# Editing a minibinder against a bacterial DNA-binding protein

The target is a bacterial DNA-binding protein, or one domain of it: MTDDDREQVYKDFNEAVNMPPAEIEKFLNTDESKEVGWKGKDGNGDGESVGHASGRRIVEIKRTKKADLTDDDYAHMKKVVGYVHRHMAQGGPEDDKEHSAWRYSLMNWGHDPLKK

The starting binder is: MNLKTVKKNAKKLAKKLKAGKYKNAGKIVKAIRPPDEKEEAEETGNYFAEELTKAKSKKARKKIVKRIKKVLALVLKDDGFSDKQVKEIINLI

Structure prediction before any mutation:
Amino acid sequence: MTDDDREQVYKDFNEAVNMPPAEIEKFLNTDESKEVGWKGKDGNGDGESVGHASGRRIVEIKRTKKADLTDDDYAHMKKVVGYVHRHMAQGGPEDDKEHSAWRYSLMNWGHDPLKK
Amino acid sequence: MNLKTVKKNAKKLAKKLKAGKYKNAGKIVKAIRPPDEKEEAEETGNYFAEELTKAKSKKARKKIVKRIKKVLALVLKDDGFSDKQVKEIINLI
């Protein structure tokens, strides 16, 4: 990944992740956070969802100095940007976005779609 | 996935949408989304199939098709297709 690519990913990540690390951690401890996402046979079984694990990684990244971020960190940041953009484009339910699996999944990835 | 295969899938998606075969359309949406984890591909394909099935009007279905196109355009850009190629593929739907 070039320095220009890293800079773009860093910018996009900070725009996509609109929740502070403390708020992400608080949400990750809720039942809503733990009940969404894939937990089936193709994932980690009945353990942690992919989205919940991503949320924990996002908190680590947000608490790491920019100069100390690794290639693996940038790869995950790019994955987060992609996830957030695609699920925002998909949209949530018409009726109750606030209590939706769509919103809770996005929040695991550090984005609250109802936050301005 | 190469351009030829993606175009074939886009044409199939257009046919299934026109025929009202929304479960099959959802499966094609899953197939076009190979760069992500199984979780995301399953969720998106199932979501669109369900929303198309629930839609009560042509206007509502048209809104959902617009969302499908937006999602697929983002997937194709992430998969390395040019803006021109993405437009060409999306125009087949």

Structures and outcomes alike are computed, not measured: each effect comes from comparing how predicted interfaces score.

## Candidate 1: V71S

Q: What happens when V71S puts a small polar side chain in the binder's helix 4?

A: The candidate scores below the starting design. Val71 rests against the target's Ala89 and Gln90, whereas serine finds no lasting partner. The binder's Arg67 picks up contacts with Gln90, but these apparently cannot replace valine's nonpolar packing.

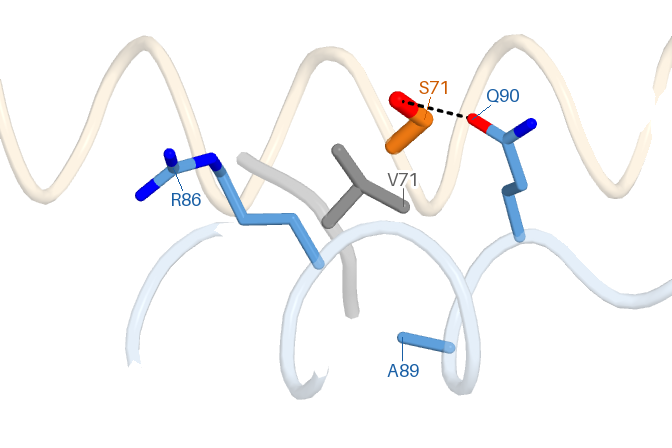
V71S, with the old side chain in gray, the new one in orange and the target's Arg86, Ala89 and Gln90 in blue. These views use one predicted model apiece and draw its polar contacts as dashes; the text follows the consensus of the predictions, so the two can differ.

## Candidate 2: E40Q

Q: E40Q turns an acid in helix 3 into a neutral amide. Does the charge matter?

A: This version scores below the start. Glu40 forms a salt bridge with the target's Arg86, hydrogen-bonds to His87 and lies against Tyr83 and His87. Glutamine keeps only the Tyr83 contact. Since the size hardly changes, the missing charge is the likely cause.

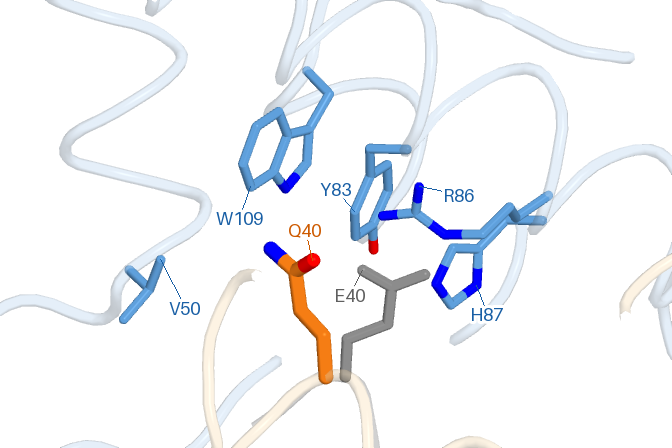
E40Q beside the target's Tyr83, Arg86 and His87.

## Candidate 3: V71A

Q: V71A keeps position 71 nonpolar but shrinks it. Is a methyl group enough?

A: It scores far below the start, and the binder can no longer be placed reliably on the target. Together with the serine result, this suggests that valine's branched bulk is needed beside the target's Ala89 and Gln90.

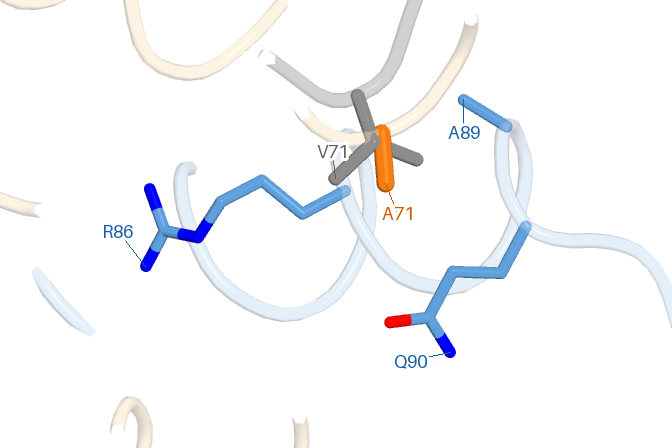
V71A near the target's Arg86, Ala89 and Gln90.

## Candidate 4: F48Y

Q: How does F48Y, which adds a hydroxyl to a ring in helix 3, fare?

A: Tyrosine scores below the starting phenylalanine. Either ring leans on the target's Gln90, but elsewhere the binder's Arg67 loses its salt bridge to the target's Glu94. The cost may therefore be indirect.

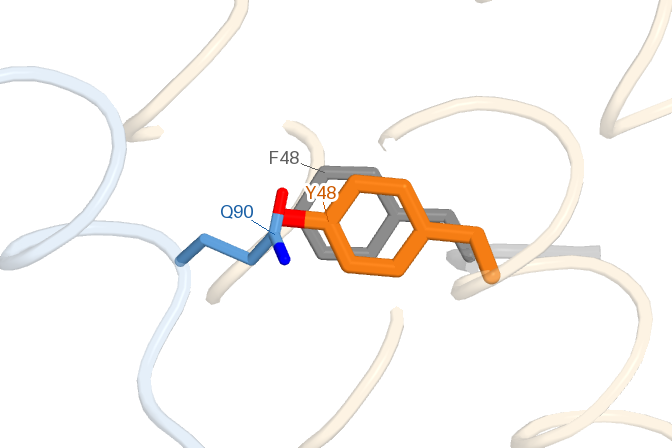
F48Y next to the target's Gln90.

## Candidate 5: R67W

Q: R67W trades a flexible, positive side chain in helix 4 for a broad aromatic one. What follows?

A: The result scores far below the start. Arg67 pairs with the target's Glu94, while the tryptophan variant has no dependable predicted arrangement. A rigid, bulky ring may fit poorly against this target loop.

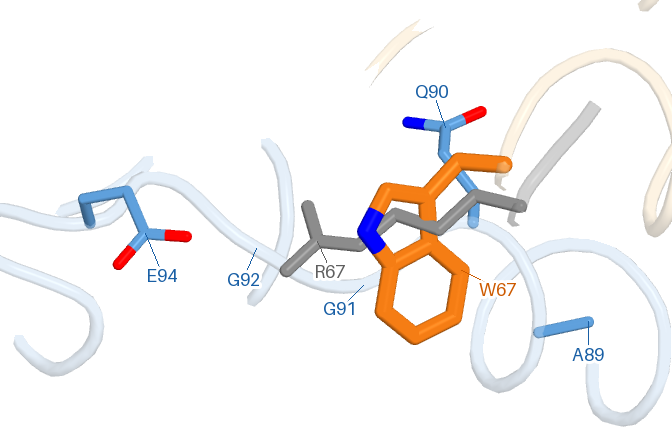
R67W with the target's Gln90, Gly91, Gly92 and Glu94.

## Candidate 6: E42Q

Q: What does E42Q do by neutralizing a different acid in helix 3?

A: It scores above the start and becomes the best design so far, so Gln42 is carried forward. Neither side chain touches the target consistently, and the binder's Glu40 stops packing against the target's His87. The contacts do not explain the gain.

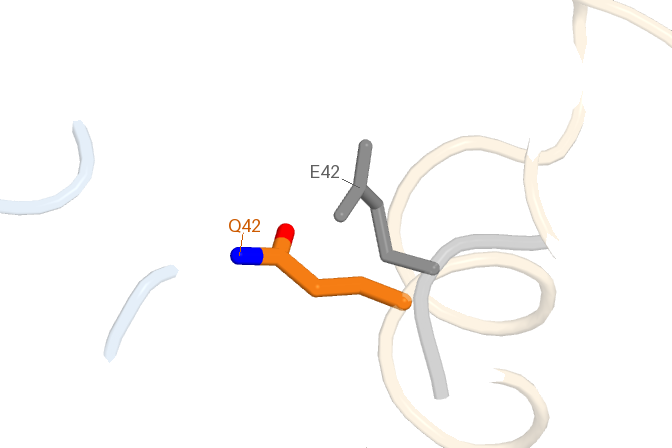
E42Q, with no target residue near enough to draw.

## Candidate 7: E40K

Q: With Gln42 in place, how does reversing a charge through E40K turn out?

A: The candidate scores far below the best design so far, and its placement on the target is uncertain. Glu40 sits against the target's Tyr83 and pairs with Arg86. Lysine would bring a positive charge toward that arginine, probably turning attraction into repulsion.

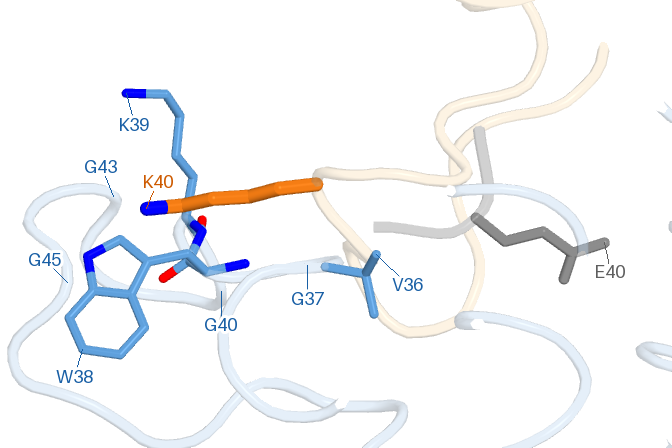
The E40K variant laid onto the earlier design's pose, with target residues including Val36, Gly37, Trp38 and Lys39.

## Candidate 8: E43M

Q: Can a nonpolar side chain stand in for a helix 3 glutamate, as in E43M?

A: Methionine scores far below the best design so far. Glu43 hydrogen-bonds to the target's Tyr83, His87 and Ser105, while Met43 only grazes Gly37, Trp38 and Tyr83. Sulfur is a poor hydrogen-bond acceptor, and new contacts from the binder's Glu40 and Leu74 seem unable to compensate.

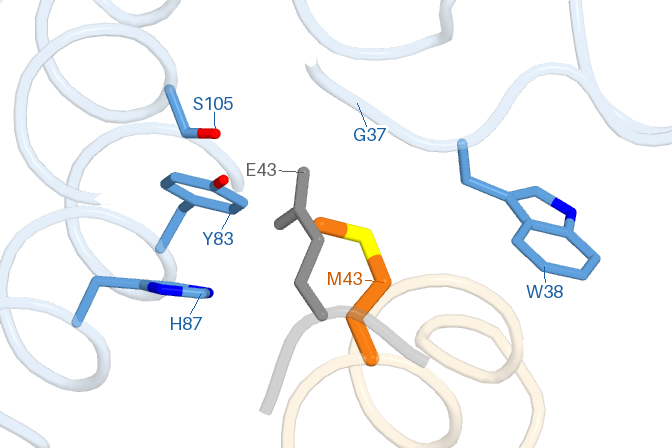
E43M among the target's Trp38, Tyr83, His87 and Ser105.

## Candidate 9: Y47R

Q: Y47R replaces a helix 3 ring with a long, charged hydrogen-bond donor. How does it compare?

A: It scores far below the best design so far. Like tyrosine, arginine lies along the target's Gln90 and Gly92 and bonds to the backbone of Gly91 and Gly92. These contacts leave the drop unexplained, though a rigid, neutral ring may suit the loop better.

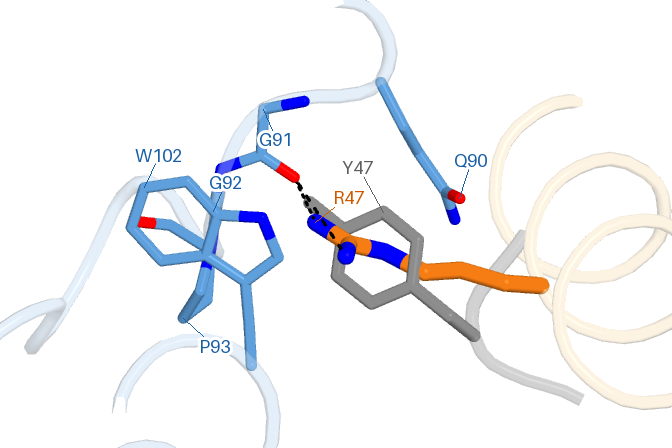
Y47R beside the target's Gln90 to Pro93 and Trp102.

## Candidate 10: Y47N

Q: What about a short, neutral donor at the same position, Y47N?

A: This too scores far below the best design so far, with no trustworthy bound arrangement predicted. Asparagine is probably too small to cover the target's Gln90 and Gly92 as tyrosine does. Hydrogen-bonding ability alone appears insufficient here.

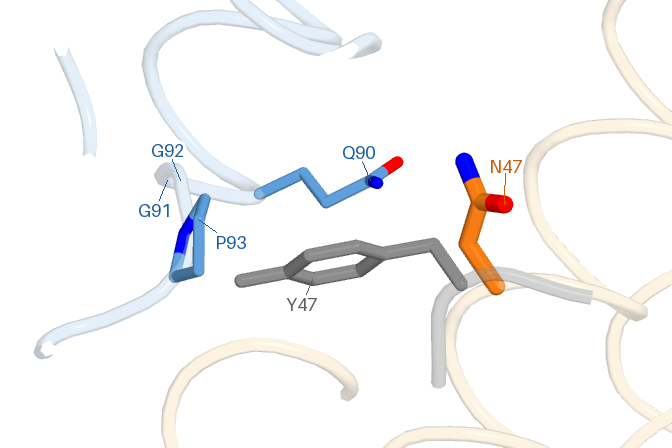
Y47N near the target's Gln90, Gly91, Gly92 and Pro93.

## Candidate 11: V75Y

Q: V75Y enlarges a side chain in helix 4. What does the extra reach do?

A: The edit scores below the best design so far. Val75 only brushes the target's Arg86, whereas tyrosine settles against it, and the binder's Arg33 is no longer near that like charge. Both changes look helpful, so the contacts do not account for the decline.

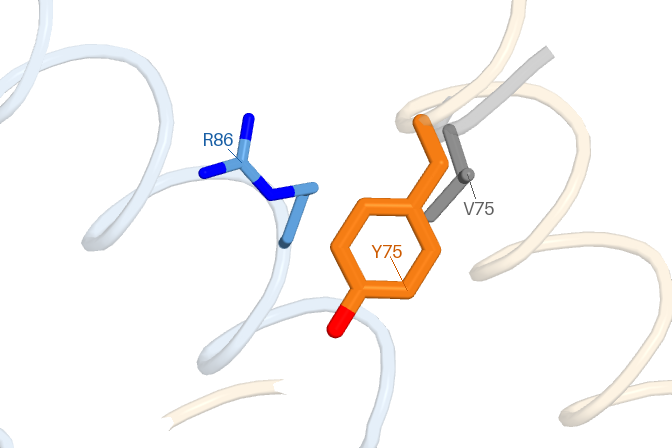
V75Y next to the target's Arg86.

## Candidate 12: N24D

Q: Does N24D, which adds a negative charge to helix 2, make a difference?

A: It scores far above the best design so far, and Asp24 is kept alongside Gln42. Position 24 has no persistent target contact before or after. Elsewhere, binder Glu43 gains packing with target His87, binder Tyr47 bonds to the backbone of target Gln90, and binder Lys54 forms a salt bridge with target Asp95. The benefit seems indirect, perhaps arising through overall charge or helix positioning.

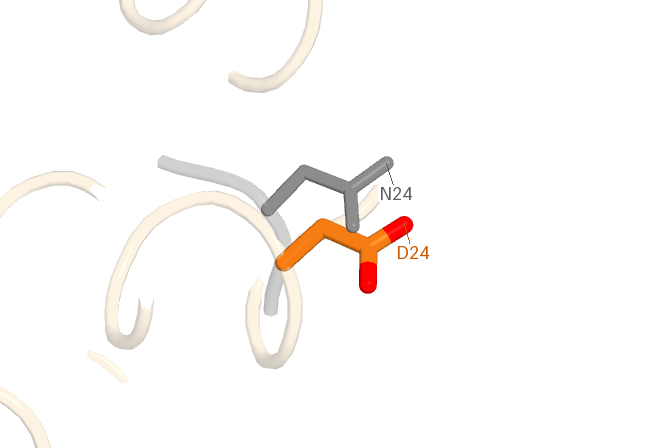
N24D, with no target residue within drawing range.

## Candidate 13: E43M

Q: Does E43M behave differently now that Asp24 is present?

A: Again it scores far below the best design so far. Methionine now rests on the target's Trp38, but gives up glutamate's hydrogen bonds to Tyr83, His87 and Ser105, and neighboring contacts rearrange. A large loss in both backgrounds suggests that this polar network matters.

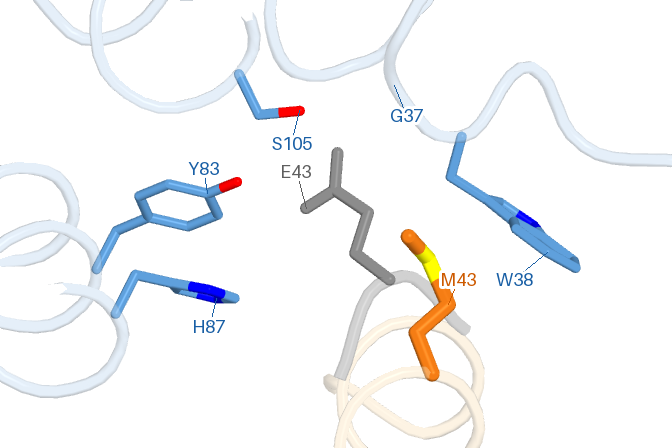
E43M with the target's Gly37, Trp38, Tyr83, His87 and Ser105.

## Candidate 14: Y47F

Q: Y47F keeps the ring at position 47 and removes its hydroxyl. What is the effect?

A: The candidate scores about level with the best design so far, which retains Tyr47. Phenylalanine loses the backbone hydrogen bonds but still covers the target's Gln90 and Gly92 and adds Pro93, while some salt bridges elsewhere disappear. Set beside arginine and asparagine, this points to the aromatic ring as the important feature.

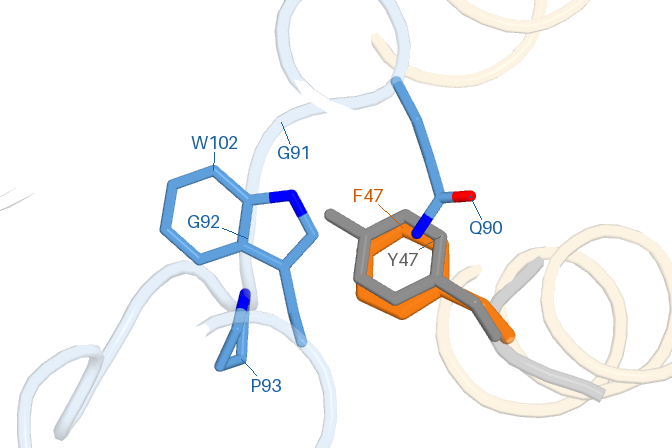
Y47F alongside the target's Gln90 to Pro93 and Trp102.

## Candidate 15: E39K

Q: How does the design respond to E39K, a charge reversal early in helix 3?

A: Lysine scores far below the best design so far. Glu39 nestles among the target's Gly37, Trp38, Ser49 and Val50, hydrogen-bonding to the backbone of Trp38, Val50 and Gly51. Lys39 keeps only the packing with Trp38. Backbone NH groups need an acceptor, which lysine's side chain lacks, and that likely explains the loss.

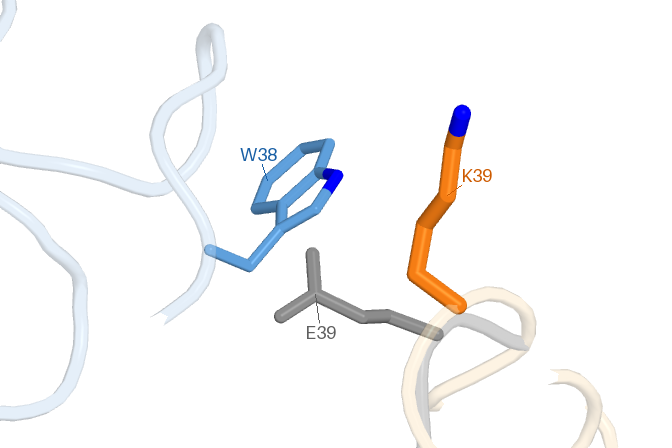
E39K near the target's Trp38, with the old binder laid onto the new pose.

## Candidate 16: R33Y

Q: R33Y swaps a positive residue in a binder loop for a neutral ring. Where does it land?

A: It scores below the best design so far. Arg33 lies near the target's similarly charged Arg86, and tyrosine removes that pairing without finding a stable contact. Meanwhile, binder Tyr47 loses its bond to target Gln90, and binder Glu51 leaves target Pro93. Such shifts may outweigh any relief from repulsion.

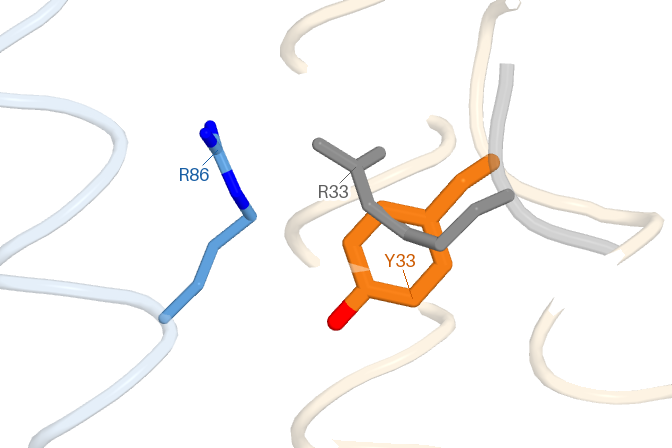
R33Y beside the target's Arg86.

## Candidate 17: E40M

Q: What if position 40 becomes nonpolar, through E40M?

A: The variant scores far below the best design so far. Methionine preserves the contact with the target's Tyr83 but loses the salt bridge to Arg86, which pairs with the binder's Glu37 instead. Glutamine, lysine and methionine all fall short, suggesting that the negative charge belongs at position 40.

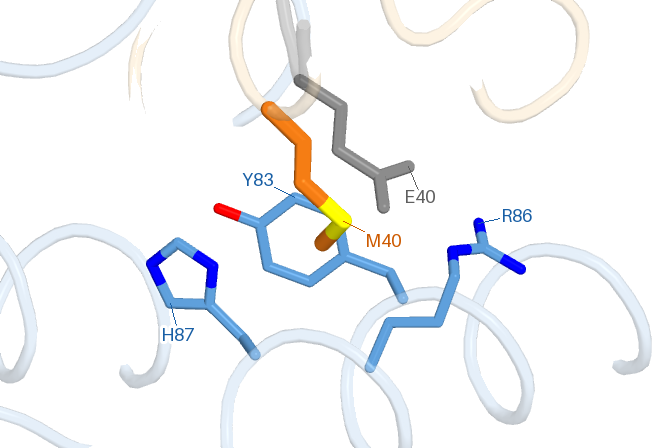
E40M near the target's Tyr83, Arg86 and His87.

## Candidate 18: R67N

Q: R67N puts a compact, neutral amide in helix 4. How does it do?

A: It scores above the best design so far and is kept. Arg67 touches the target's Gly91, bonds to the backbone of Gln90 and Gly92, and pairs with Glu94. Asn67 simply tucks against Gln90 and bonds to its backbone. The salt bridge thus seems dispensable, and tryptophan's trouble was more likely its shape than the lost charge.

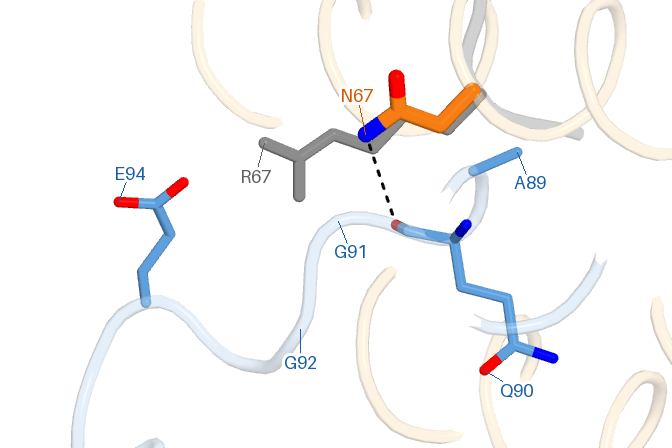
R67N with the target's Gln90, Gly91, Gly92 and Glu94.

## What this target wants from a binder

The overall best design carries N24D, E42Q and R67N, and scores far above the start with a confidently predicted interface: MNLKTVKKNAKKLAKKLKAGKYKDAGKIVKAIRPPDEKEEAQETGNYFAEELTKAKSKKARKKIVKNIKKVLALVLKDDGFSDKQVKEIINLI

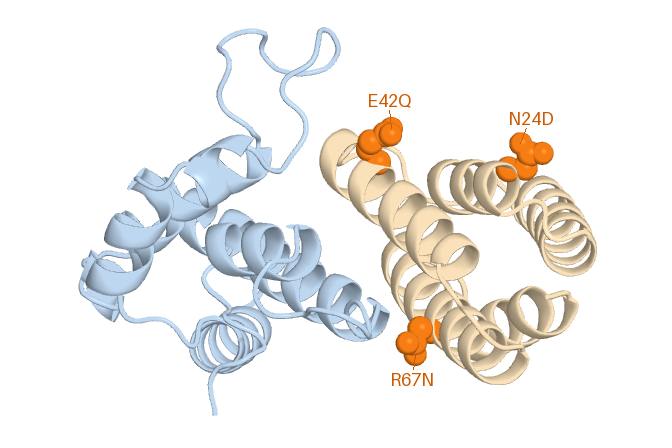
The final complex, with the target in pale blue, the binder in pale orange and the side chains changed by N24D, E42Q and R67N as orange spheres.

The predictions favor an acidic patch on the binder's helix 3. Glu39 accepts hydrogen bonds from the target's backbone, Glu40 pairs with the target's Arg86, and Glu43 engages the target's Tyr83, His87 and Ser105.

Around the target's Ala89 to Gly92, they favor close packing from the binder: an aromatic ring at 47, phenylalanine at 48, a compact amide at 67 and valine at 71. Binder Lys54, Lys63 and Asp78 add modelled salt bridges to target Asp95, Glu94 and Arg86, respectively, though no edit tests them. Away from the contact surface, the binder's Asp24 and Gln42 are preferred for reasons that remain unclear.

The predictions disfavor replacing the acids at binder positions 39, 40 and 43, removing the ring at 47 or shrinking 71. They also count against tryptophan at 67 and tyrosine at 33, 48 or 75.